The target is a DUF192 domain-containing protein from Aeromonas cavernicola: MMLLATLCVYSSDGQSKMPENKIKIGQQELTVEVANTDKDRQVGLMNRKKLGAQDGMLFIFDDNRPYCMWMKNTLIPLSVAFADECGNILNIEDMLPQTDEQHCALGNARFALEMNKGWFEQHKISPGMRIETGLLCDGF

The starting minibinder is: ANAMEITDDEIVFVFEGAVKMKDEKLLKLFFKFLELYPRFESNEASTEEAKEAFTIFYTLYNKVEEKQ

Here is the predicted structure of the unmutated complex.
Amino acid sequence: MMLLATLCVYSSDGQSKMPENKIKIGQQELTVEVANTDKDRQVGLMNRKKLGAQDGMLFIFDDNRPYCMWMKNTLIPLSVAFADECGNILNIEDMLPQTDEQHCALGNARFALEMNKGWFEQHKISPGMRIETGLLCDGF
Amino acid sequence: ANAMEITDDEIVFVFEGAVKMKDEKLLKLFFKFLELYPRFESNEASTEEAKEAFTIFYTLYNKVEEKQ
């Protein structure tokens, strides 16, 4: 089990960030916000007006399920990579702002990583590649 | 985005609203949701079953919310 070290940071405009953690994908090493509680996952990136080019959010679900997400109240275009409990990417979807279209994992996902729209394509990240979250994937 | 996670409070809200509205079609949809959603919660649902459960639930939620 890996201990996540987090630092909460408030922006000057009063918006609070979720705790951050480091992850790796391919040649990329990223520091992303982590949504690891029911409340944080229900908020996600809603109402954010911008996201830095290498910023993102890692959703950590409580179980392995075909979780769905939507862009209701999300103002910026994003891409999502759903990943199983070992971080293997199942599918990647581009998502249009302020839409109710469901975006669901094609299989049982433990994680969803959100980046600016096109980020995964730009960095040649595709299904079958692995997000290294630091969490153990073999519990059976 | 944000996760589509249904809370117990939301389920109660939808059920009580559908009963109060006395709308048999809404209640039939709610019971269809109750057939599907436990499969999602027990990790037995396909992606298509999960999408259907969420579609049904938020259709109901919106109709009940409009009447409140």

Nothing here is measured in a lab; the structures and outcomes are all computed.

Applied to the starting binder, A1M/F40V/N43S is predicted to strongly disfavor binding. Originally, A1 sits against target M69 and M95 while its backbone hydrogen-bonds to L45 and E114. Binder F40 covers target R65, P66 and Y67, and N43 bonds to that same arginine. Methionine may crowd the first site, but the variant cannot be placed reliably, and no single swap can be blamed. The start remains the working design.

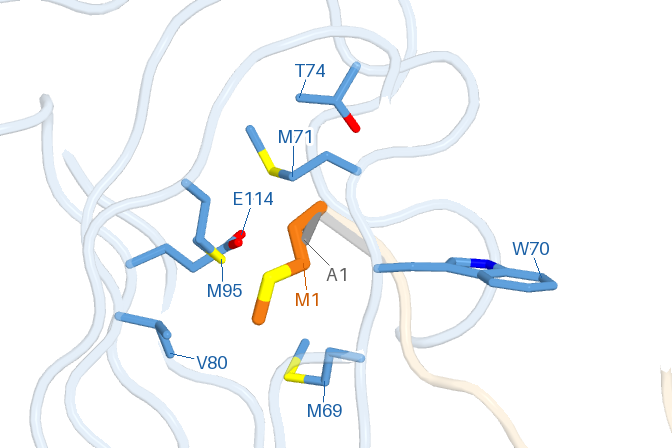
A1M near target M69, M95 and E114, with the old side chain gray, the new one orange and target residues blue. Each close-up shows one of several predicted models, with close polar atoms joined by dashes; the text goes by what most predictions agree on, which may be fewer bonds.

Predicted binding for M4S/T7S/F40Y is stronger than for the working design, so all three swaps stay. S4 gives up methionine's packing against target M69 and W70, keeps the backbone bond to C68 and adds a hydrogen bond to Q102. Binder Y40 still lies against target R65 and P66, while S7 has no lasting contact. The new polar bond may help, though this step doesn't isolate it.

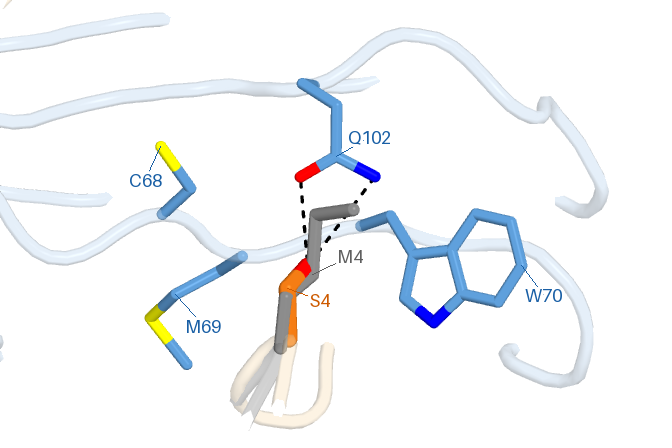
M4S with target C68, M69, W70 and Q102.

Next is N2I, and the computed verdict is an improved binder, which becomes the working design. Isoleucine loses asparagine's hydrogen bond to the target Q42 backbone, but keeps the packing against Q42, V43 and M46 and extends it to W70 and K72. The broader nonpolar contact probably outweighs the lost bond.

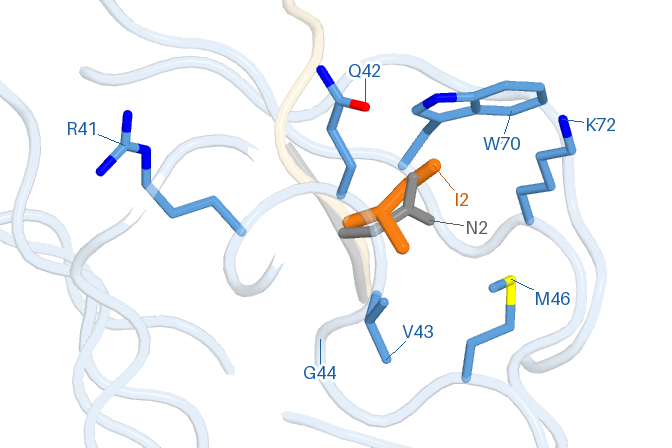
N2I among target Q42, V43, M46, W70 and K72.

Making I2N/K51Y/T55D is expected to weigh heavily against binding. It undoes the helpful isoleucine, and Y51 loses lysine's salt bridge to target E101. D55 only grazes target Q102, as threonine does, but adds negative charge near an acidic loop. Any of these could contribute, and none is kept.

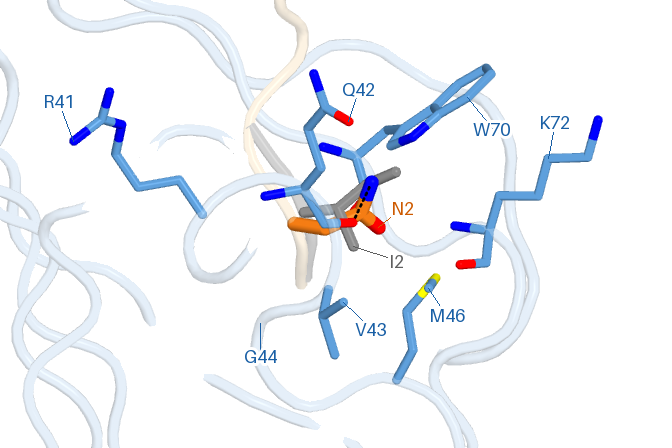
I2N beside target Q42, M46, W70 and K72.

Modelled affinity for K51R is about level with the working design, so lysine stays. Arginine, on the binder's third helix, trades the salt bridge with target E101 for a hydrogen bond to the Q102 backbone and still touches C104. That particular salt bridge seems replaceable.

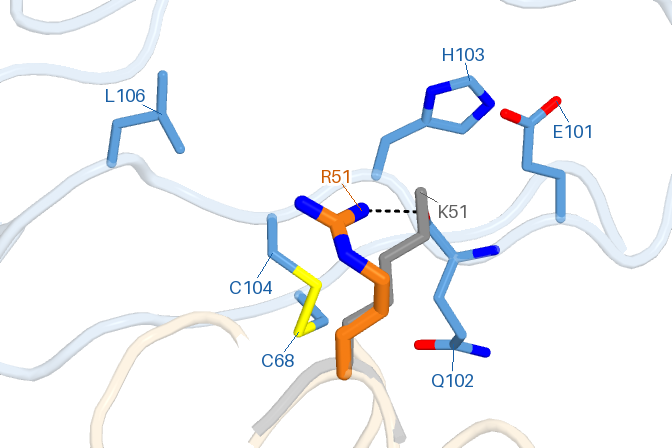
K51R with target E101, Q102 and C104.

For Y58F, the prediction is an equivalent binder, and tyrosine is retained. Either ring reaches from the third helix to rest on target W70, suggesting that the hydroxyl adds little.

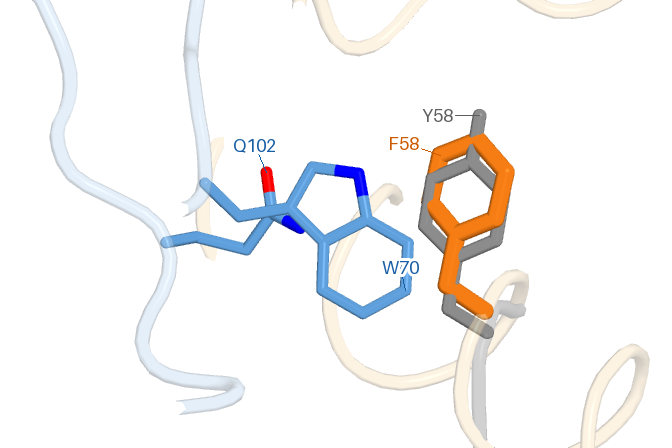
Y58F next to target W70 and Q102.

Introducing S4K/A50D/F54H sharply disfavors predicted binding and is dropped. In the working design, S4 and F54 both meet target C68 and Q102, and A50 lies against target P66. Charged or more polar groups may be costly in these close contacts, but there is no dependable model of the variant complex to check.

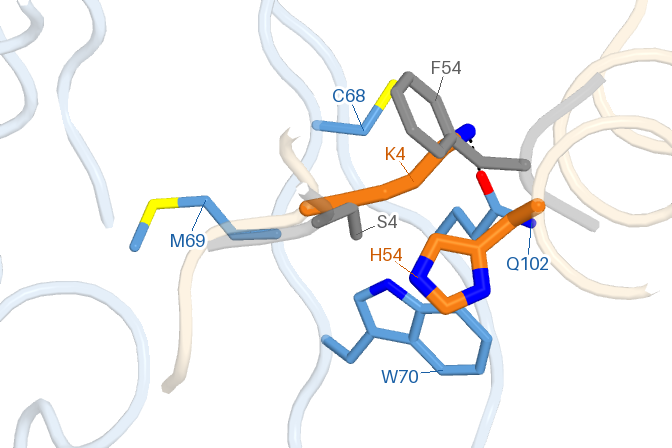
S4K and F54H with target C68, W70 and Q102.

Computed binding for A1V/A45W/K51Q falls far below the working design, which stands. Valine puts a branched side chain at the binder's N-terminus, tryptophan replaces an alanine that just brushes target P66, and glutamine removes the charge that pairs with target E101. With the bound arrangement uncertain, crowding and charge loss are only candidate explanations.

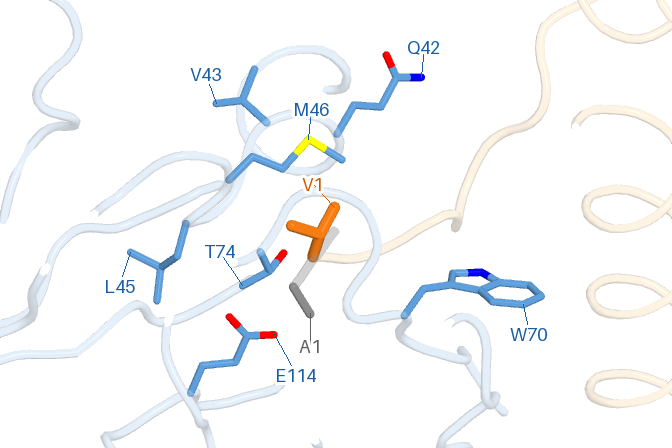
A1V near target L45, W70, T74 and E114.

A1I/A3Y/Y40L comes out as a badly impaired binder in the prediction and is discarded. Binder A1 and A3 make backbone hydrogen bonds to target L45 and R41, respectively, and larger side chains could push those partners apart. Leucine also removes the ring lying against target R65. No trustworthy placement emerges to test either idea.

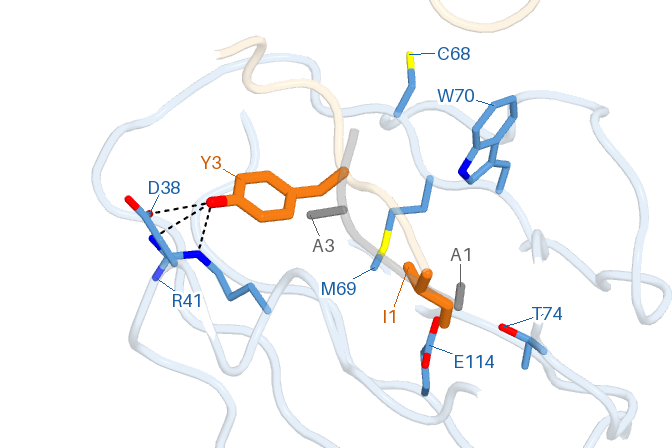
A1I and A3Y with target R41, M69, W70 and E114.

On its own, S4N is predicted to strongly disfavor binding, so serine stays. Asparagine bonds to the backbone of target P66 and C68, but the main-chain pairing with C68 and the bond to Q102 disappear. Binder A1 also leaves target M69, M95 and E114 for Q42 and W70. Since the larger methionine is tolerated at position 4, size is an unlikely explanation. More plausibly, asparagine's competing hydrogen bonds pull the N-terminal segment out of register.

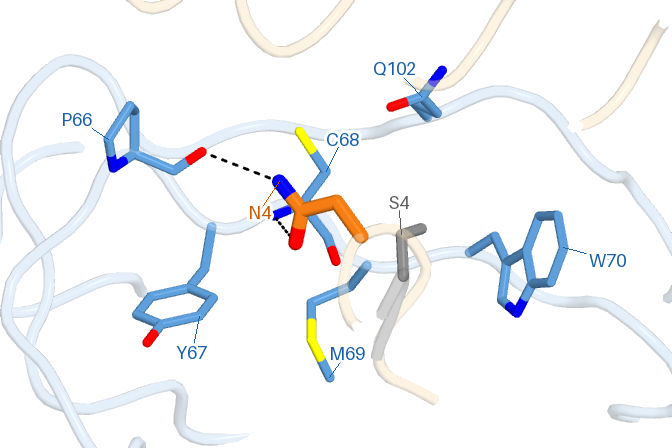
S4N alongside target P66, Y67, C68 and Q102.

Expected affinity for Y40T is much lower than for the working design, which keeps its tyrosine. That residue, on the second helix, packs against target R65 and bonds to it through its backbone, whereas threonine hardly reaches it. Binder E41 gains a salt bridge to target R65, apparently too little to make up for the ring.

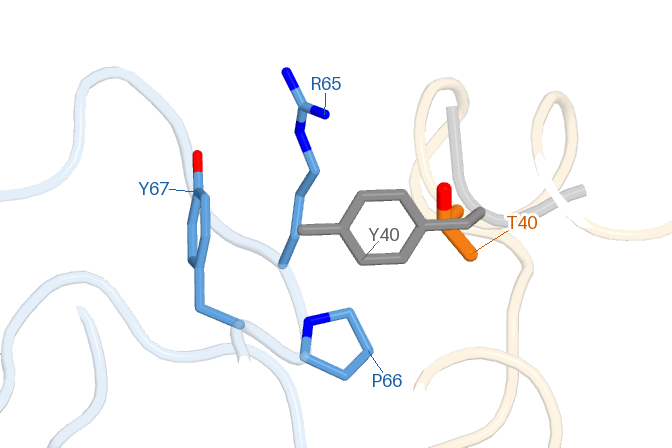
Y40T with target R65, P66 and Y67.

The next step is A1S/E5L/F54Q, and the computed verdict is a far weaker binder, not carried forward. Binder E5 sits near the like-charged target D38, but it also forms a salt bridge with R41, which leucine cannot. The other swaps add a hydroxyl at the N-terminus and remove the ring against target C68. The variant has no convincing docked structure, leaving the cause open.

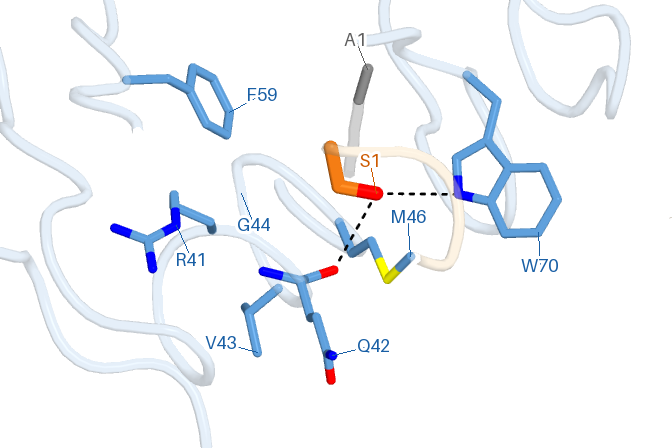
A1S near target R41, Q42, M46 and W70.

Applied to the working design, A3S/L26Y/Y37D greatly disfavors modelled binding and is set aside. Of the original residues, only A3 steadily contacts the target, at R41. L26 and Y37 belong to the binder's second helix, so replacing them might disturb its own fold. The complex is too uncertain for contacts to explain the result.

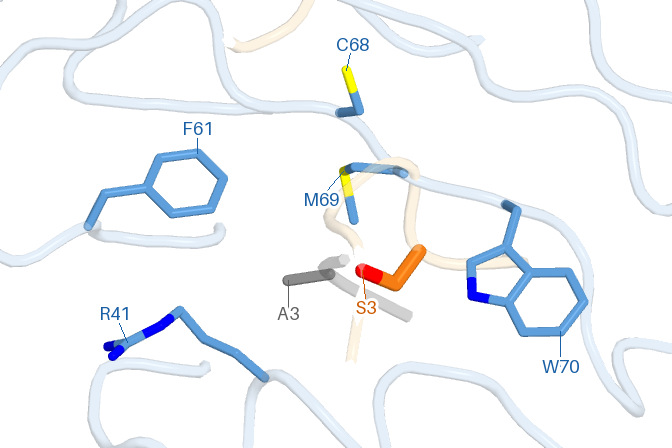
A3S, overlaid on the earlier design's pose, with target R41, F61 and W70.

Predicted binding for A1I/E5M/Y58E is far weaker, leaving the working design unchanged. This step enlarges the first residue again, removes the charge that pairs with target R41, and puts a carboxylate where a ring meets target W70. Each is a plausible cost, though no reliable binding mode is found.

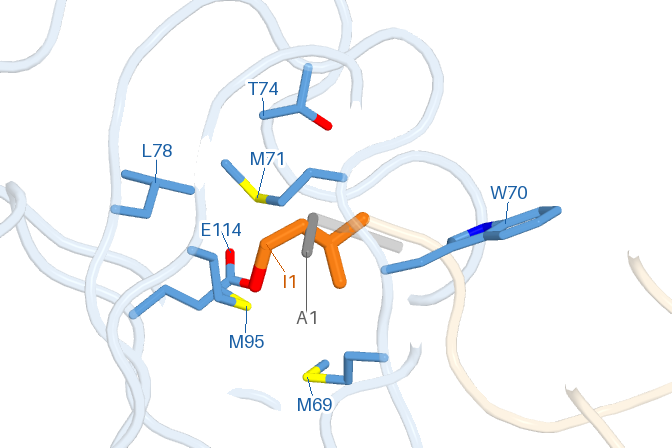
A1I among target M69, T74, L78, M95 and E114.

For K51F, the prediction is a severely impaired binder, so lysine remains. Phenylalanine still packs against target Q102 and C104 but cannot pair with E101, and binder E5 also loses its bridge to target R41. Because arginine does as well as lysine without the E101 bridge, the likely need is a positive, hydrogen-bonding side chain by this acidic loop.

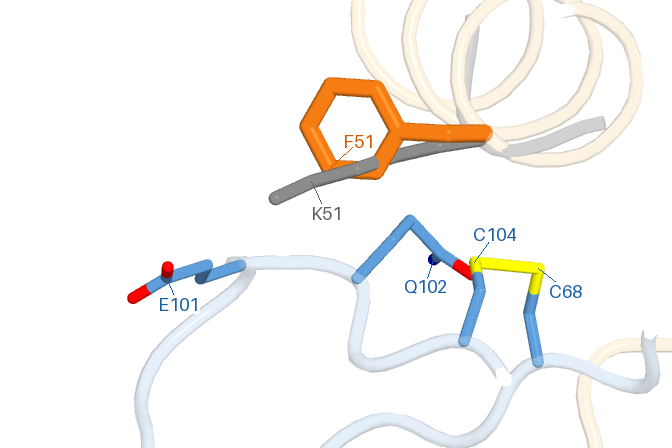
K51F with target E101, Q102 and C104.

Swapping in T55Y is computed to strongly disfavor binding, and threonine is kept. T55 scarcely meets target Q102, while tyrosine reaches D100. In exchange, binder N43 and T47 lose their bonds to the backbone of target N64 and A105, and binder K51 loses its salt bridge. The bulky ring may shift the third helix, costing more than its new contact gives.

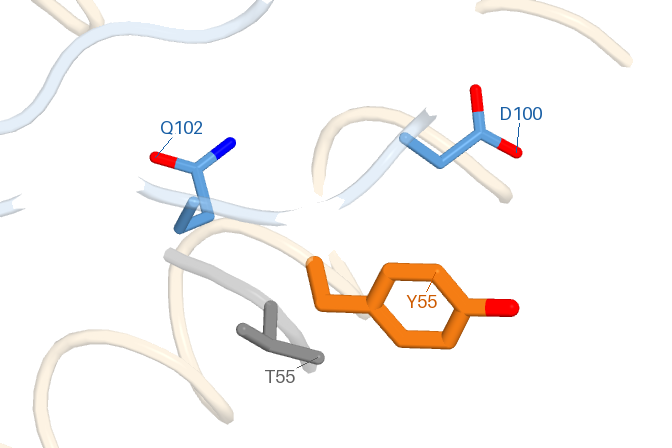
T55Y beside target D100 and Q102.

Modelled affinity for A1G/I2H/N43H is higher than for the working design, and all three swaps are adopted. G1 loses alanine's packing but adds a backbone bond to target T74 alongside those to L45 and E114. H2 keeps most of isoleucine's packing while hydrogen-bonding to target W70 and the backbone of Q42 and K72. H43 exchanges a bond to target N64 for one to D63 and rests against D63 and R65. Elsewhere, binder A3 reaches target F61, and binder N62 and E65 engage target K72. Histidine's ability to both pack and bond may help, but the credit cannot be divided.

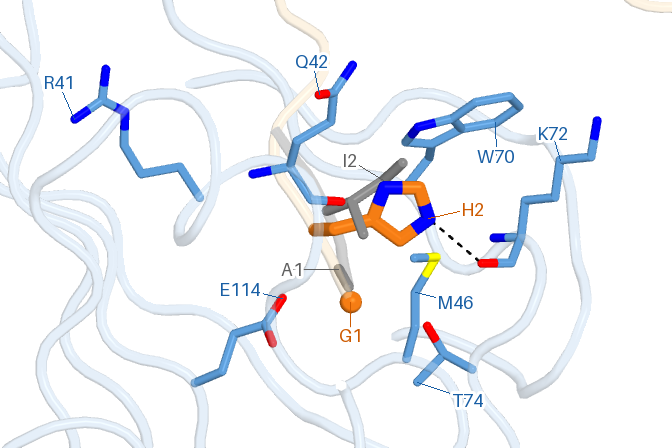
I2H and A1G with target Q42, W70, K72, T74 and E114.

The best design overall, predicted to bind far better than the start, carries A1G/N2H/M4S/T7S/F40Y/N43H: GHASEISDDEIVFVFEGAVKMKDEKLLKLFFKFLELYPRYESHEASTEEAKEAFTIFYTLYNKVEEKQ

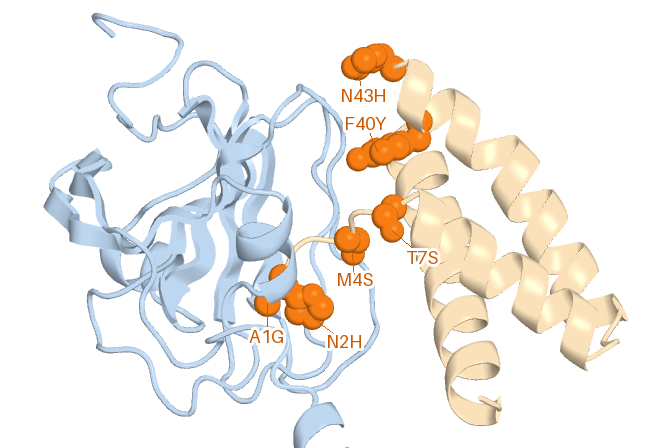
The final complex, with the target pale blue, the binder pale orange and side chains that differ from the start as orange spheres.

Against this target, the predictions favor a binder whose first four residues pair their backbone with target L45, W70, R41 and C68. Position 1 does best with glycine or alanine and position 3 with alanine, although the alternatives appear only in combined swaps. Position 2 favors broad packing that reaches target W70 and K72, as with isoleucine or histidine. Serine suits position 4, methionine is tolerated, and asparagine is one to avoid.

Beyond that segment, the predictions favor an aromatic ring at binder position 40 against target R65, and lysine or arginine at 51 rather than a ring. Tyrosine and phenylalanine serve equally at 58, while threonine is much preferred to bulky tyrosine at 55. With less direct support, they also favor binder E5, H43, A50 and F54. Above all, they disfavor swaps that gain a local contact while disrupting the existing hydrogen bonds to the target's backbone.